The target is a Rieske 2Fe-2S domain-containing protein from a Gammaproteobacteria bacterium.

Target sequence: MNSVPEVIHEPLALNSTKVIELEGESLLLCNSGGAHFAIRNQCTHQNSPLAGGRVRNGFISCPLHGVRFDLRTGEPRGALTRIPVETYAVRDKDGMIVISN

Starting minibinder sequence: MSDEEVLDFIDDNEDYLERRYGLNMAEVSLVNSYVFVRRRNPDLSREEIFEIIAEALREPGEPASESPERMARRALEVAEELRRR

Predicted structure:
């Protein structure tokens, strides 16, 4: 049986996050302004989790030093890292959020 | 302003901060980092937070700031001014 691994999740509250797992990887599902995004749950500055980070205006801030990443691209903003965080595909299907590679 | 309000202000007013305080993009981001660390670590002094930010700028594998101490000090100064608003 061949299938593309997915996670299906209910929509999140506005500007909130939730840790999910896909194929043993820890991901962070984020709602920013009503749009959902999925990124690796690991800040590229010091490899700390992004869970608990602040979401605003399409960015997430790492809880450790506030390093901000663009949720659409994974690109960092500012001087503390130049390494993007990995992003994952997110789509809306029948009122649910579907996350995959 | 509260720390949460200062963080919102920074996110919404980066161009203003560059003009008003003579900051470049990296420095505005450090003001944000200072406030974030302050909010999450209420028992740390201003100097302790300054050292955390300055050390983060010196870390291997990232472009070294020409003057981490100057940039970190500036971030502290602007963050404290924004708090007083």
């Amino acid at each position: 049986m061949n299938s593309v691994p997915e996670v299906i999740h209910e929509p999140l509250a506005l500007n909130s996050t939730k840790v999910i797992e896909l194929e043993g990887e820890s991901l962070l599902l984020c709602n920013s302004g009503g749009a959902h995004f999925a990124i690796r749950n690991q800040c590229t500055h010091q490899n700390s989790p992004l869970a608990g980070g602040r979401v605003r205006n399409g960015f997430i801030s790492c809880p450790l030093h506030g390093v901000r990443f663009d949720l659409r691209t994974g690109e960092p903003r500012g001087a503390l890292t130049r390494i993007p965080v990995e992003t994952y595909a997110v789509r809306d299907k029948d009122g649910m959020i579907v996350i995959s590679n | 302003m509260s720390d949460e309000e200062v963080l919102d202000f920074i996110d919404d007013n980066e161009d203003y901060l560059e003009r008003r305080y003579g900051l470049n993009m990296a420095e505005v981001s450090l003001v944000n980092s200072y406030v974030f660390v302050r909010r999450r670590n209420p028992d740390l002094s201003r100097e302790e937070i300054f050292e955390i930010i300055a050390e983060a700028l010196r870390e291997p594998g990232e472009p070294a700031s020409e003057s981490p101490e100057r940039m970190a000090r500036r971030a502290l100064e602007v963050a404290e001014e924004l708090r007083r608003r």

All structures and mutation effects described here were computed, and none was measured in the laboratory.

The first candidate, F36D in the binder's second helix, performed about as well in silico as the starting design, which remained the baseline. F36 had rested against target residues R54, S61, C62, P63 and G66. Aspartate traded that packing for a hydrogen bond to S61, while the binder's A26, S29 and A56 found new contacts and N32 lost one. The gains may have offset the losses.

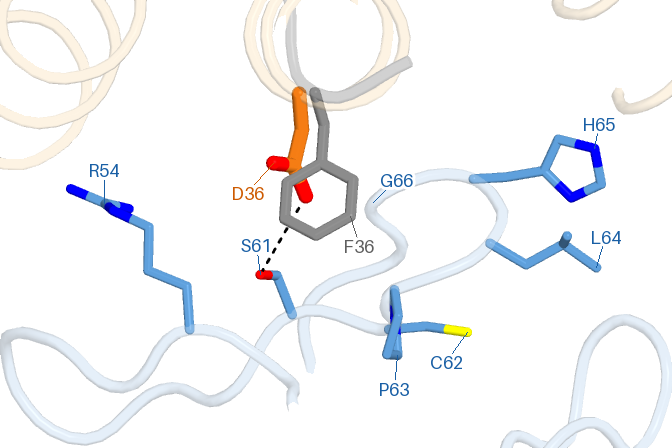
F36D beside target R54 and S61 through G66, with the old side chain in gray, the new one in orange and target residues in blue. These views use one predicted model apiece and draw its polar contacts as dashes; the discussion ignores those that don't recur across predictions.

E62L, in a binder loop, also left predicted binding essentially unchanged and was not kept. Glutamate had hydrogen-bonded to the backbone of target R82, whereas leucine lay against A79, L80 and T81. Polar and nonpolar contacts seemed interchangeable here.

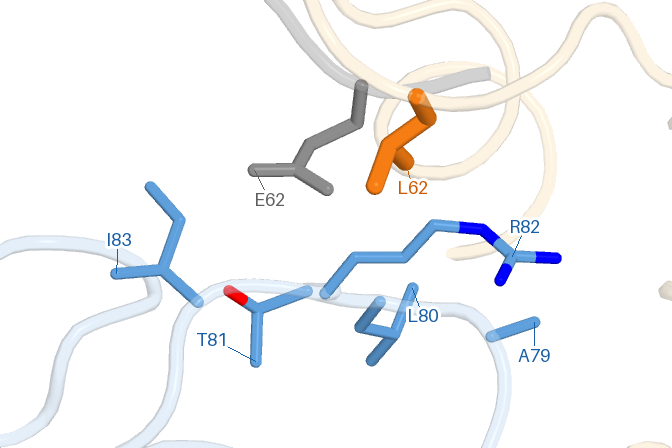
E62L near target A79, L80, T81, R82 and I83.

S33L, in helix 2, underperformed in silico. Serine had made a hydrogen bond to the backbone of target H65, which a leucine side chain cannot do. The mutant could not be placed reliably on the target, so there were no trustworthy new contacts to interpret.

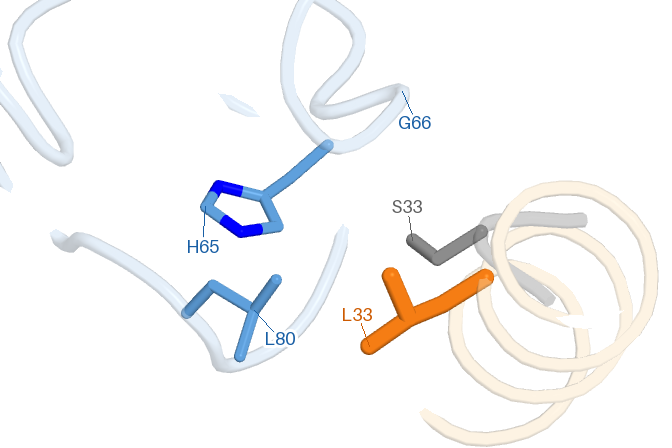
S33L with target H65, G66 and L80.

F36V was predicted to boost binding and became the baseline. In place of the ring's broad contact, valine sat compactly against target H65 and G66. Nearby, binder N32 gained a hydrogen bond to target S61 and binder R40 settled against target L64, although D8 and D11 of the binder lost contacts with target arginines. A smaller nonpolar residue may have let helix 2 seat better.

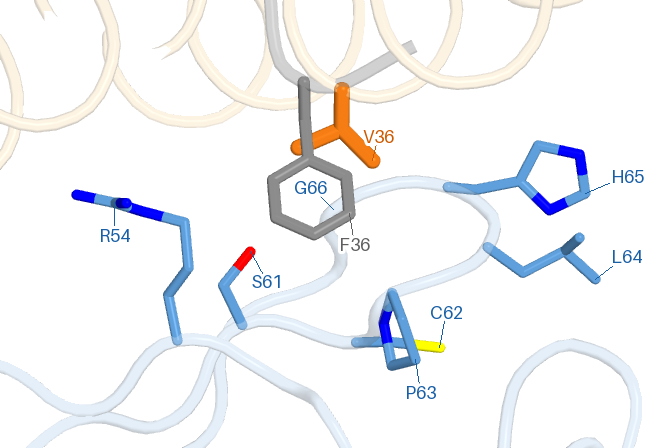
F36V beside target R54 and S61 through G66.

D8Q, in helix 1, made no appreciable difference in silico and was dropped. The aspartate's salt bridge to target R54 gave way to a faint contact between glutamine and R56. Binder E4 also lost its bridge to R54, while binder N32 gained a hydrogen bond to it. Those charge pairs appeared dispensable, perhaps because they were exposed to water.

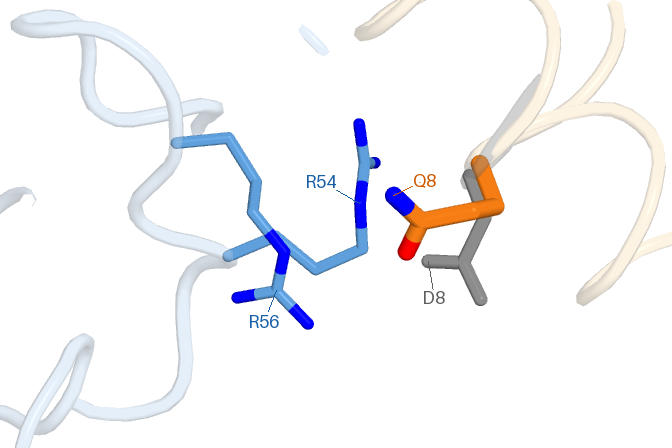
D8Q near target R54 and R56.

The double mutation D12W+R40F was predicted to diminish binding. In helix 1, tryptophan exchanged a salt bridge with target R56 for packing against N57. In helix 2, phenylalanine still touched target P63 but lacked the arginine's hydrogen bond to that backbone and its contact with L64. Both changes replaced polar interactions with aromatic bulk, and either could have caused the decline.

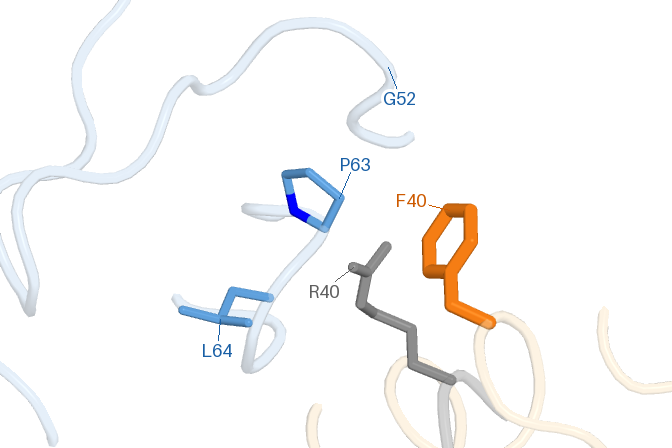
The R40F mutation of the pair, with target G52, P63 and L64.

L7F underperformed the baseline in silico. Like leucine, phenylalanine leaned on target R54 from helix 1, and the binder's D8 and D11 even recovered contacts with target R56 and R68. The contacts did not explain the result, though a rigid ring may have fitted less comfortably than leucine.

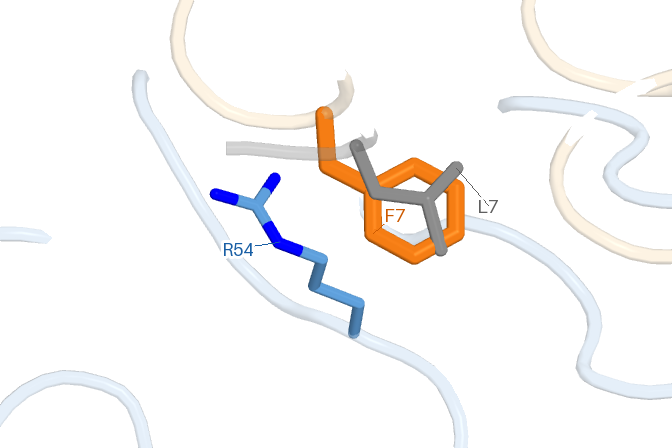
L7F next to target R54.

Predicted binding fell with S33Q. Glutamine spread over target H65, G66 and L80 but did not reproduce the serine's hydrogen bond to the H65 backbone. New contacts from binder D11 and E62 did not make up the difference. Its amide may have reached too far to engage that backbone.

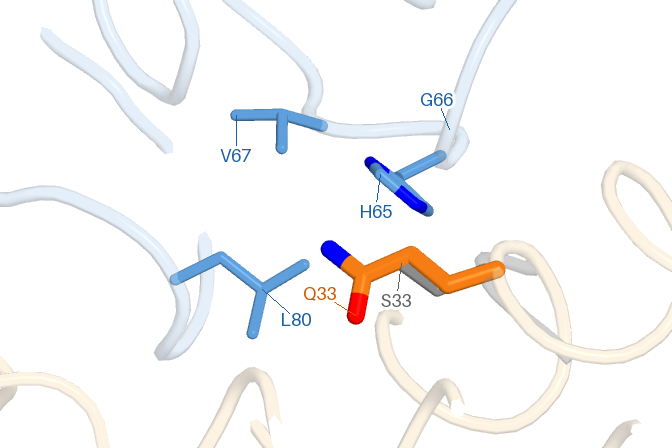
S33Q among target H65, G66, V67 and L80.

S29Y, also in helix 2, was predicted to diminish binding. Serine had hydrogen-bonded to target R68 and the backbone of R77, while tyrosine packed against R68, R77 and G78 without those bonds. The binder's E14 and M25 lost their hold on R77, and its N32 switched from target S61 to R68. The large ring probably disturbed a polar network that a small residue had suited.

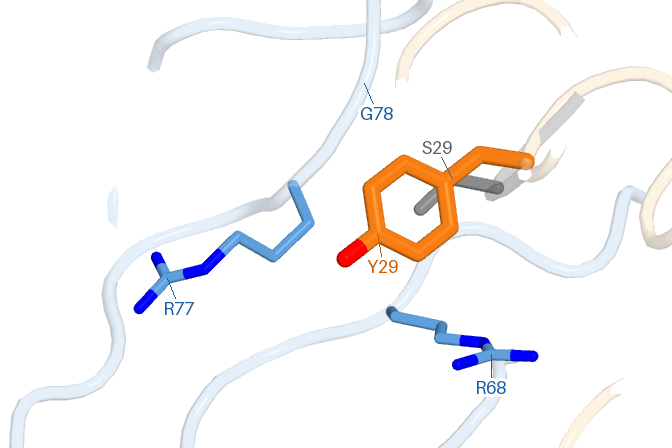
S29Y with target R68, R77 and G78.

D12E scarcely altered predicted binding, and the baseline stood. Lengthening this binder side chain by one carbon removed its salt bridge to target R56 and left it without a consistent partner. That suggested the bridge had contributed little.

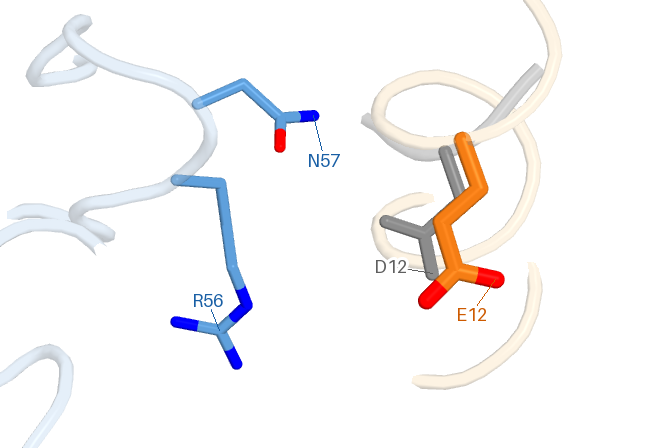
D12E near target R56 and N57.

N32F outperformed the baseline in silico by a wide margin and replaced it, joining F36V. Asparagine had hydrogen-bonded to target S61 and the backbone of G66. Phenylalanine instead packed against both, and against R54 and R68. Binder D8 and D11 regained contacts with target R56 and R68, while binder L30 left target L80. An aromatic ring can lie over a glycine and along the stems and flat tips of arginines, which plausibly made this patch a good home for it.

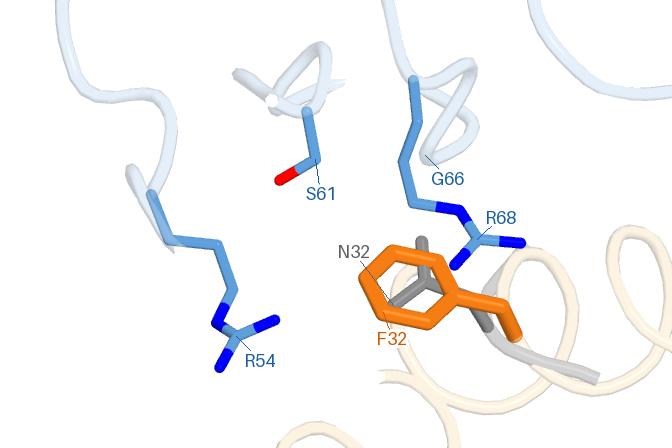
N32F among target R54, S61, G66 and R68.

L7R was predicted to diminish binding sharply. The new arginine still touched target R54 but brought a positive charge close to it, and binder F32 lost its contact with that same residue. Repulsion likely unsettled R54 and, with it, the packing around the ring.

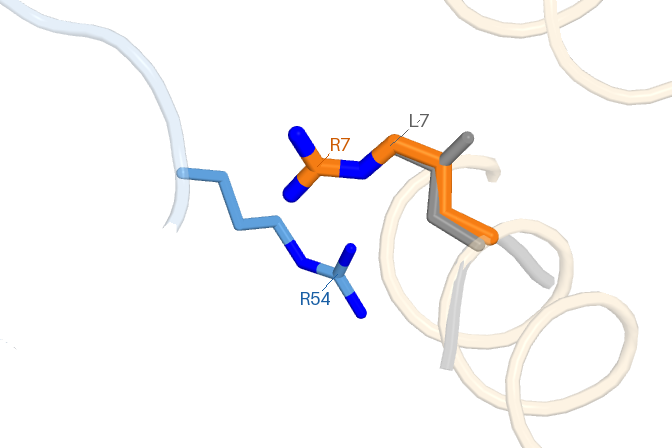
L7R next to target R54.

S29E underperformed badly in silico. In place of the serine's hydrogen bond to target R68, glutamate formed salt bridges with R68 and R77 and packed against R77 and G78. Elsewhere, binder F32, E59 and E62 lost contacts with target R54, Q46 and R82, respectively. As with tyrosine, the larger side chain may have shifted the binder, at a cost that complementary charge could not repay.

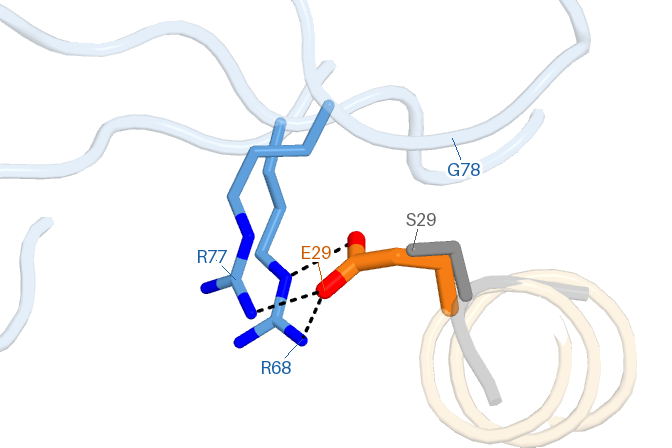
S29E with target R68, R77 and G78.

With D11E, in helix 1, predicted binding held level, and the mutation was not adopted. Glutamate kept the salt bridge to target R54 and the packing on R56, lost the bridge to R68, and added a backbone-mediated hydrogen bond with N57. Binder F32 parted from R54 here too, so that loss alone was unlikely to explain the steep declines with L7R and S29E.

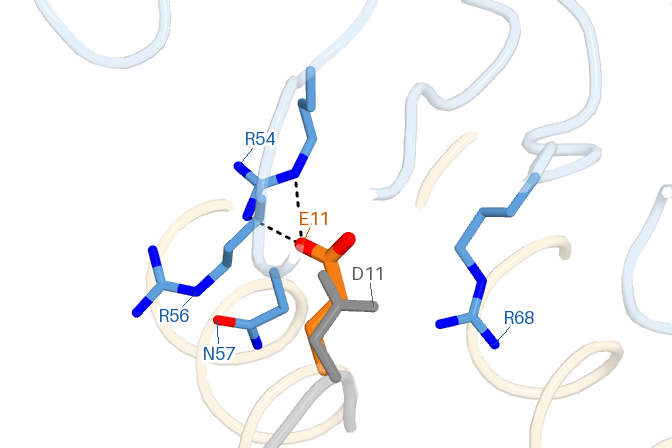
D11E near target R54, R56, N57 and R68.

V36E+R40E was predicted to diminish binding severely. At binder position 36, glutamate kept the contact with target G66 but lost H65. At position 40, it only grazed target P63, where arginine had packed against L64. Binder F32 and E62 also lost contacts with target R54 and R82. Two acids may have been poorly suited to this largely uncharged stretch of the target, but their separate effects were unknown, and aspartate alone had been tolerated at 36.

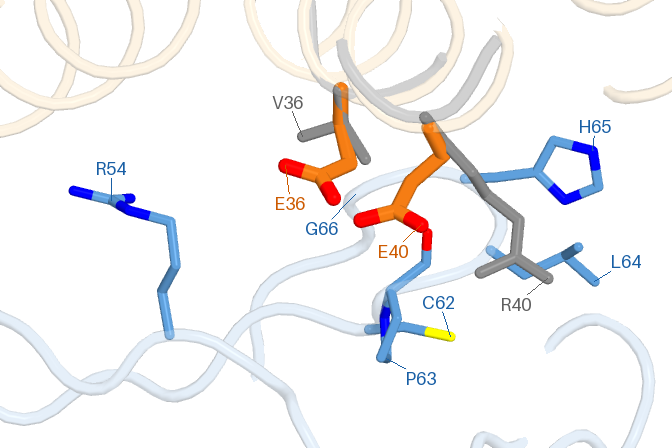
V36E+R40E beside target R54 and C62 through G66.

A26D+S33N, both in helix 2, outperformed the baseline in silico and was carried forward with N32F and F36V. Alanine had only brushed target G78 and A79, whereas aspartate packed against them and formed a salt bridge with R82. Asparagine preserved the serine's hydrogen bond to the target H65 backbone, added one to the G66 backbone and touched L80. Both changes looked favorable, but neither was tried alone, so the gain belonged to the pair.

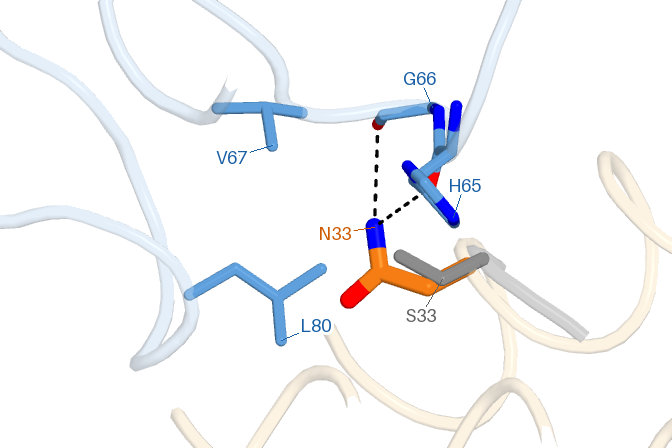
The S33N mutation of the pair, with target H65, G66, V67 and L80.

D11E, applied to this new baseline, was again neutral in silico and was set aside. The binder's glutamate retained its contacts with target R54 and R56 while giving up the salt bridge to R68. Either acid appeared to serve at this position.

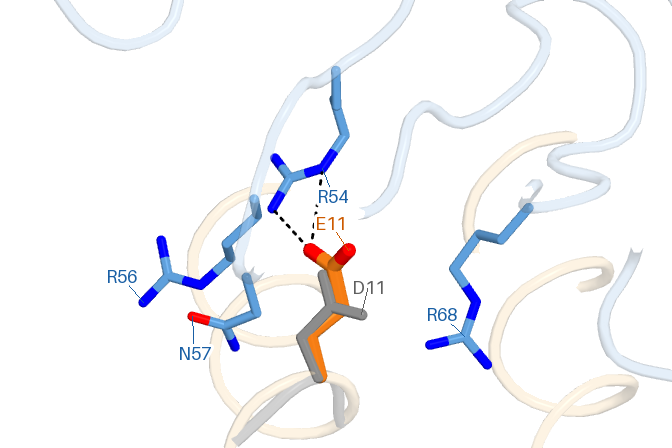
D11E on the updated baseline, near target R54, R56, N57 and R68.

E4Q had no clear effect on predicted binding and was not retained. Removing this helix 1 charge reduced a salt bridge with target R54 to a glancing contact, and binder L7 also slipped off R54. The start of the helix seemed to contribute little.

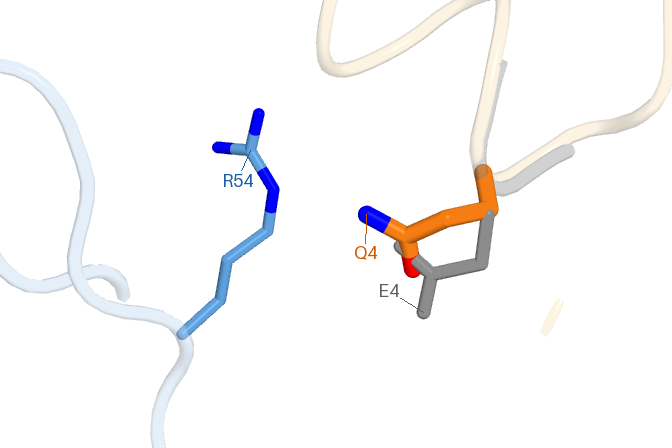
E4Q near target R54.

N33H underperformed the baseline in silico by a large margin. Histidine kept the hydrogen bonds to the backbone of target H65 and G66, still touched L80 and also reached V67. However, L57 in the binder's third helix lost its packing against target L80. The bulkier ring may have crowded the site, showing that intact hydrogen bonds did not guarantee a good fit.

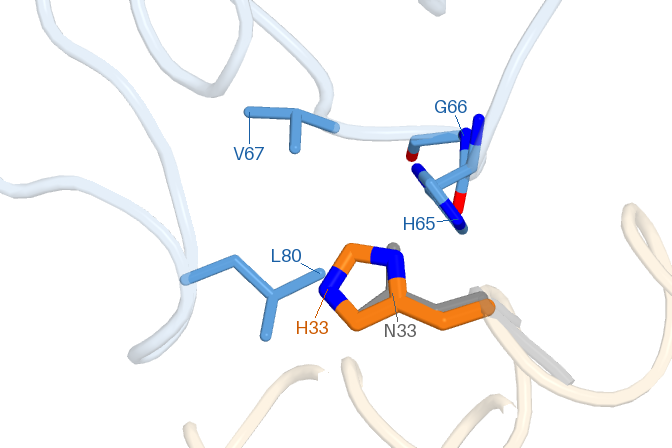
N33H among target H65, G66, V67 and L80.

The best design overall combined A26D+N32F+S33N+F36V. It was predicted to bind far better than the starting design, and its interface was modelled with confidence.

Final sequence: MSDEEVLDFIDDNEDYLERRYGLNMDEVSLVFNYVVVRRRNPDLSREEIFEIIAEALREPGEPASESPERMARRALEVAEELRRR

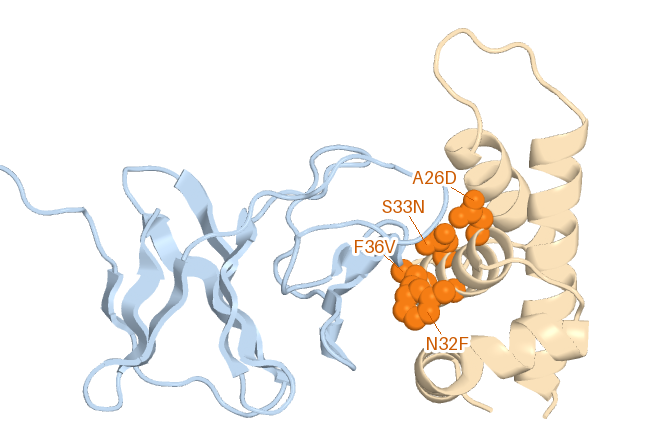
The whole final complex, with the target in pale blue, the binder in pale orange and the side chains that differ from the start as orange spheres.

Taken together, the predictions favored a binder whose second helix fitted closely against the target surface around H65 and G66. The largest gain came from an aromatic ring at binder position 32, set among target R54, S61, G66 and R68. Position 36 did best with a compact nonpolar valine. Position 33 favored a small polar residue, serine or asparagine, able to hydrogen-bond to the target backbone, and did poorly with leucine, glutamine or histidine. Position 29 favored a small serine bonded to target R68. Aspartate at 26, facing target R82, was favored in combination with N33. Binder V37, R40 and L57 completed the packing against target H65, L64 and L80, though none was varied alone.

On helix 1, the predictions favored leucine at position 7 and were compatible with an acidic face opposite target R54, R56, R68 and R77. Individual salt bridges from binder positions 4, 8, 11 and 12 could be lost at little computed cost. The changes to avoid were a positive charge or an aromatic ring at 7, bulk at 29 or 33, and the paired substitutions of aromatics at 12 and 40 or glutamates at 36 and 40. Even on this arginine-rich surface, the predictions appeared to reward a side chain of the right size and shape more reliably than an extra salt bridge.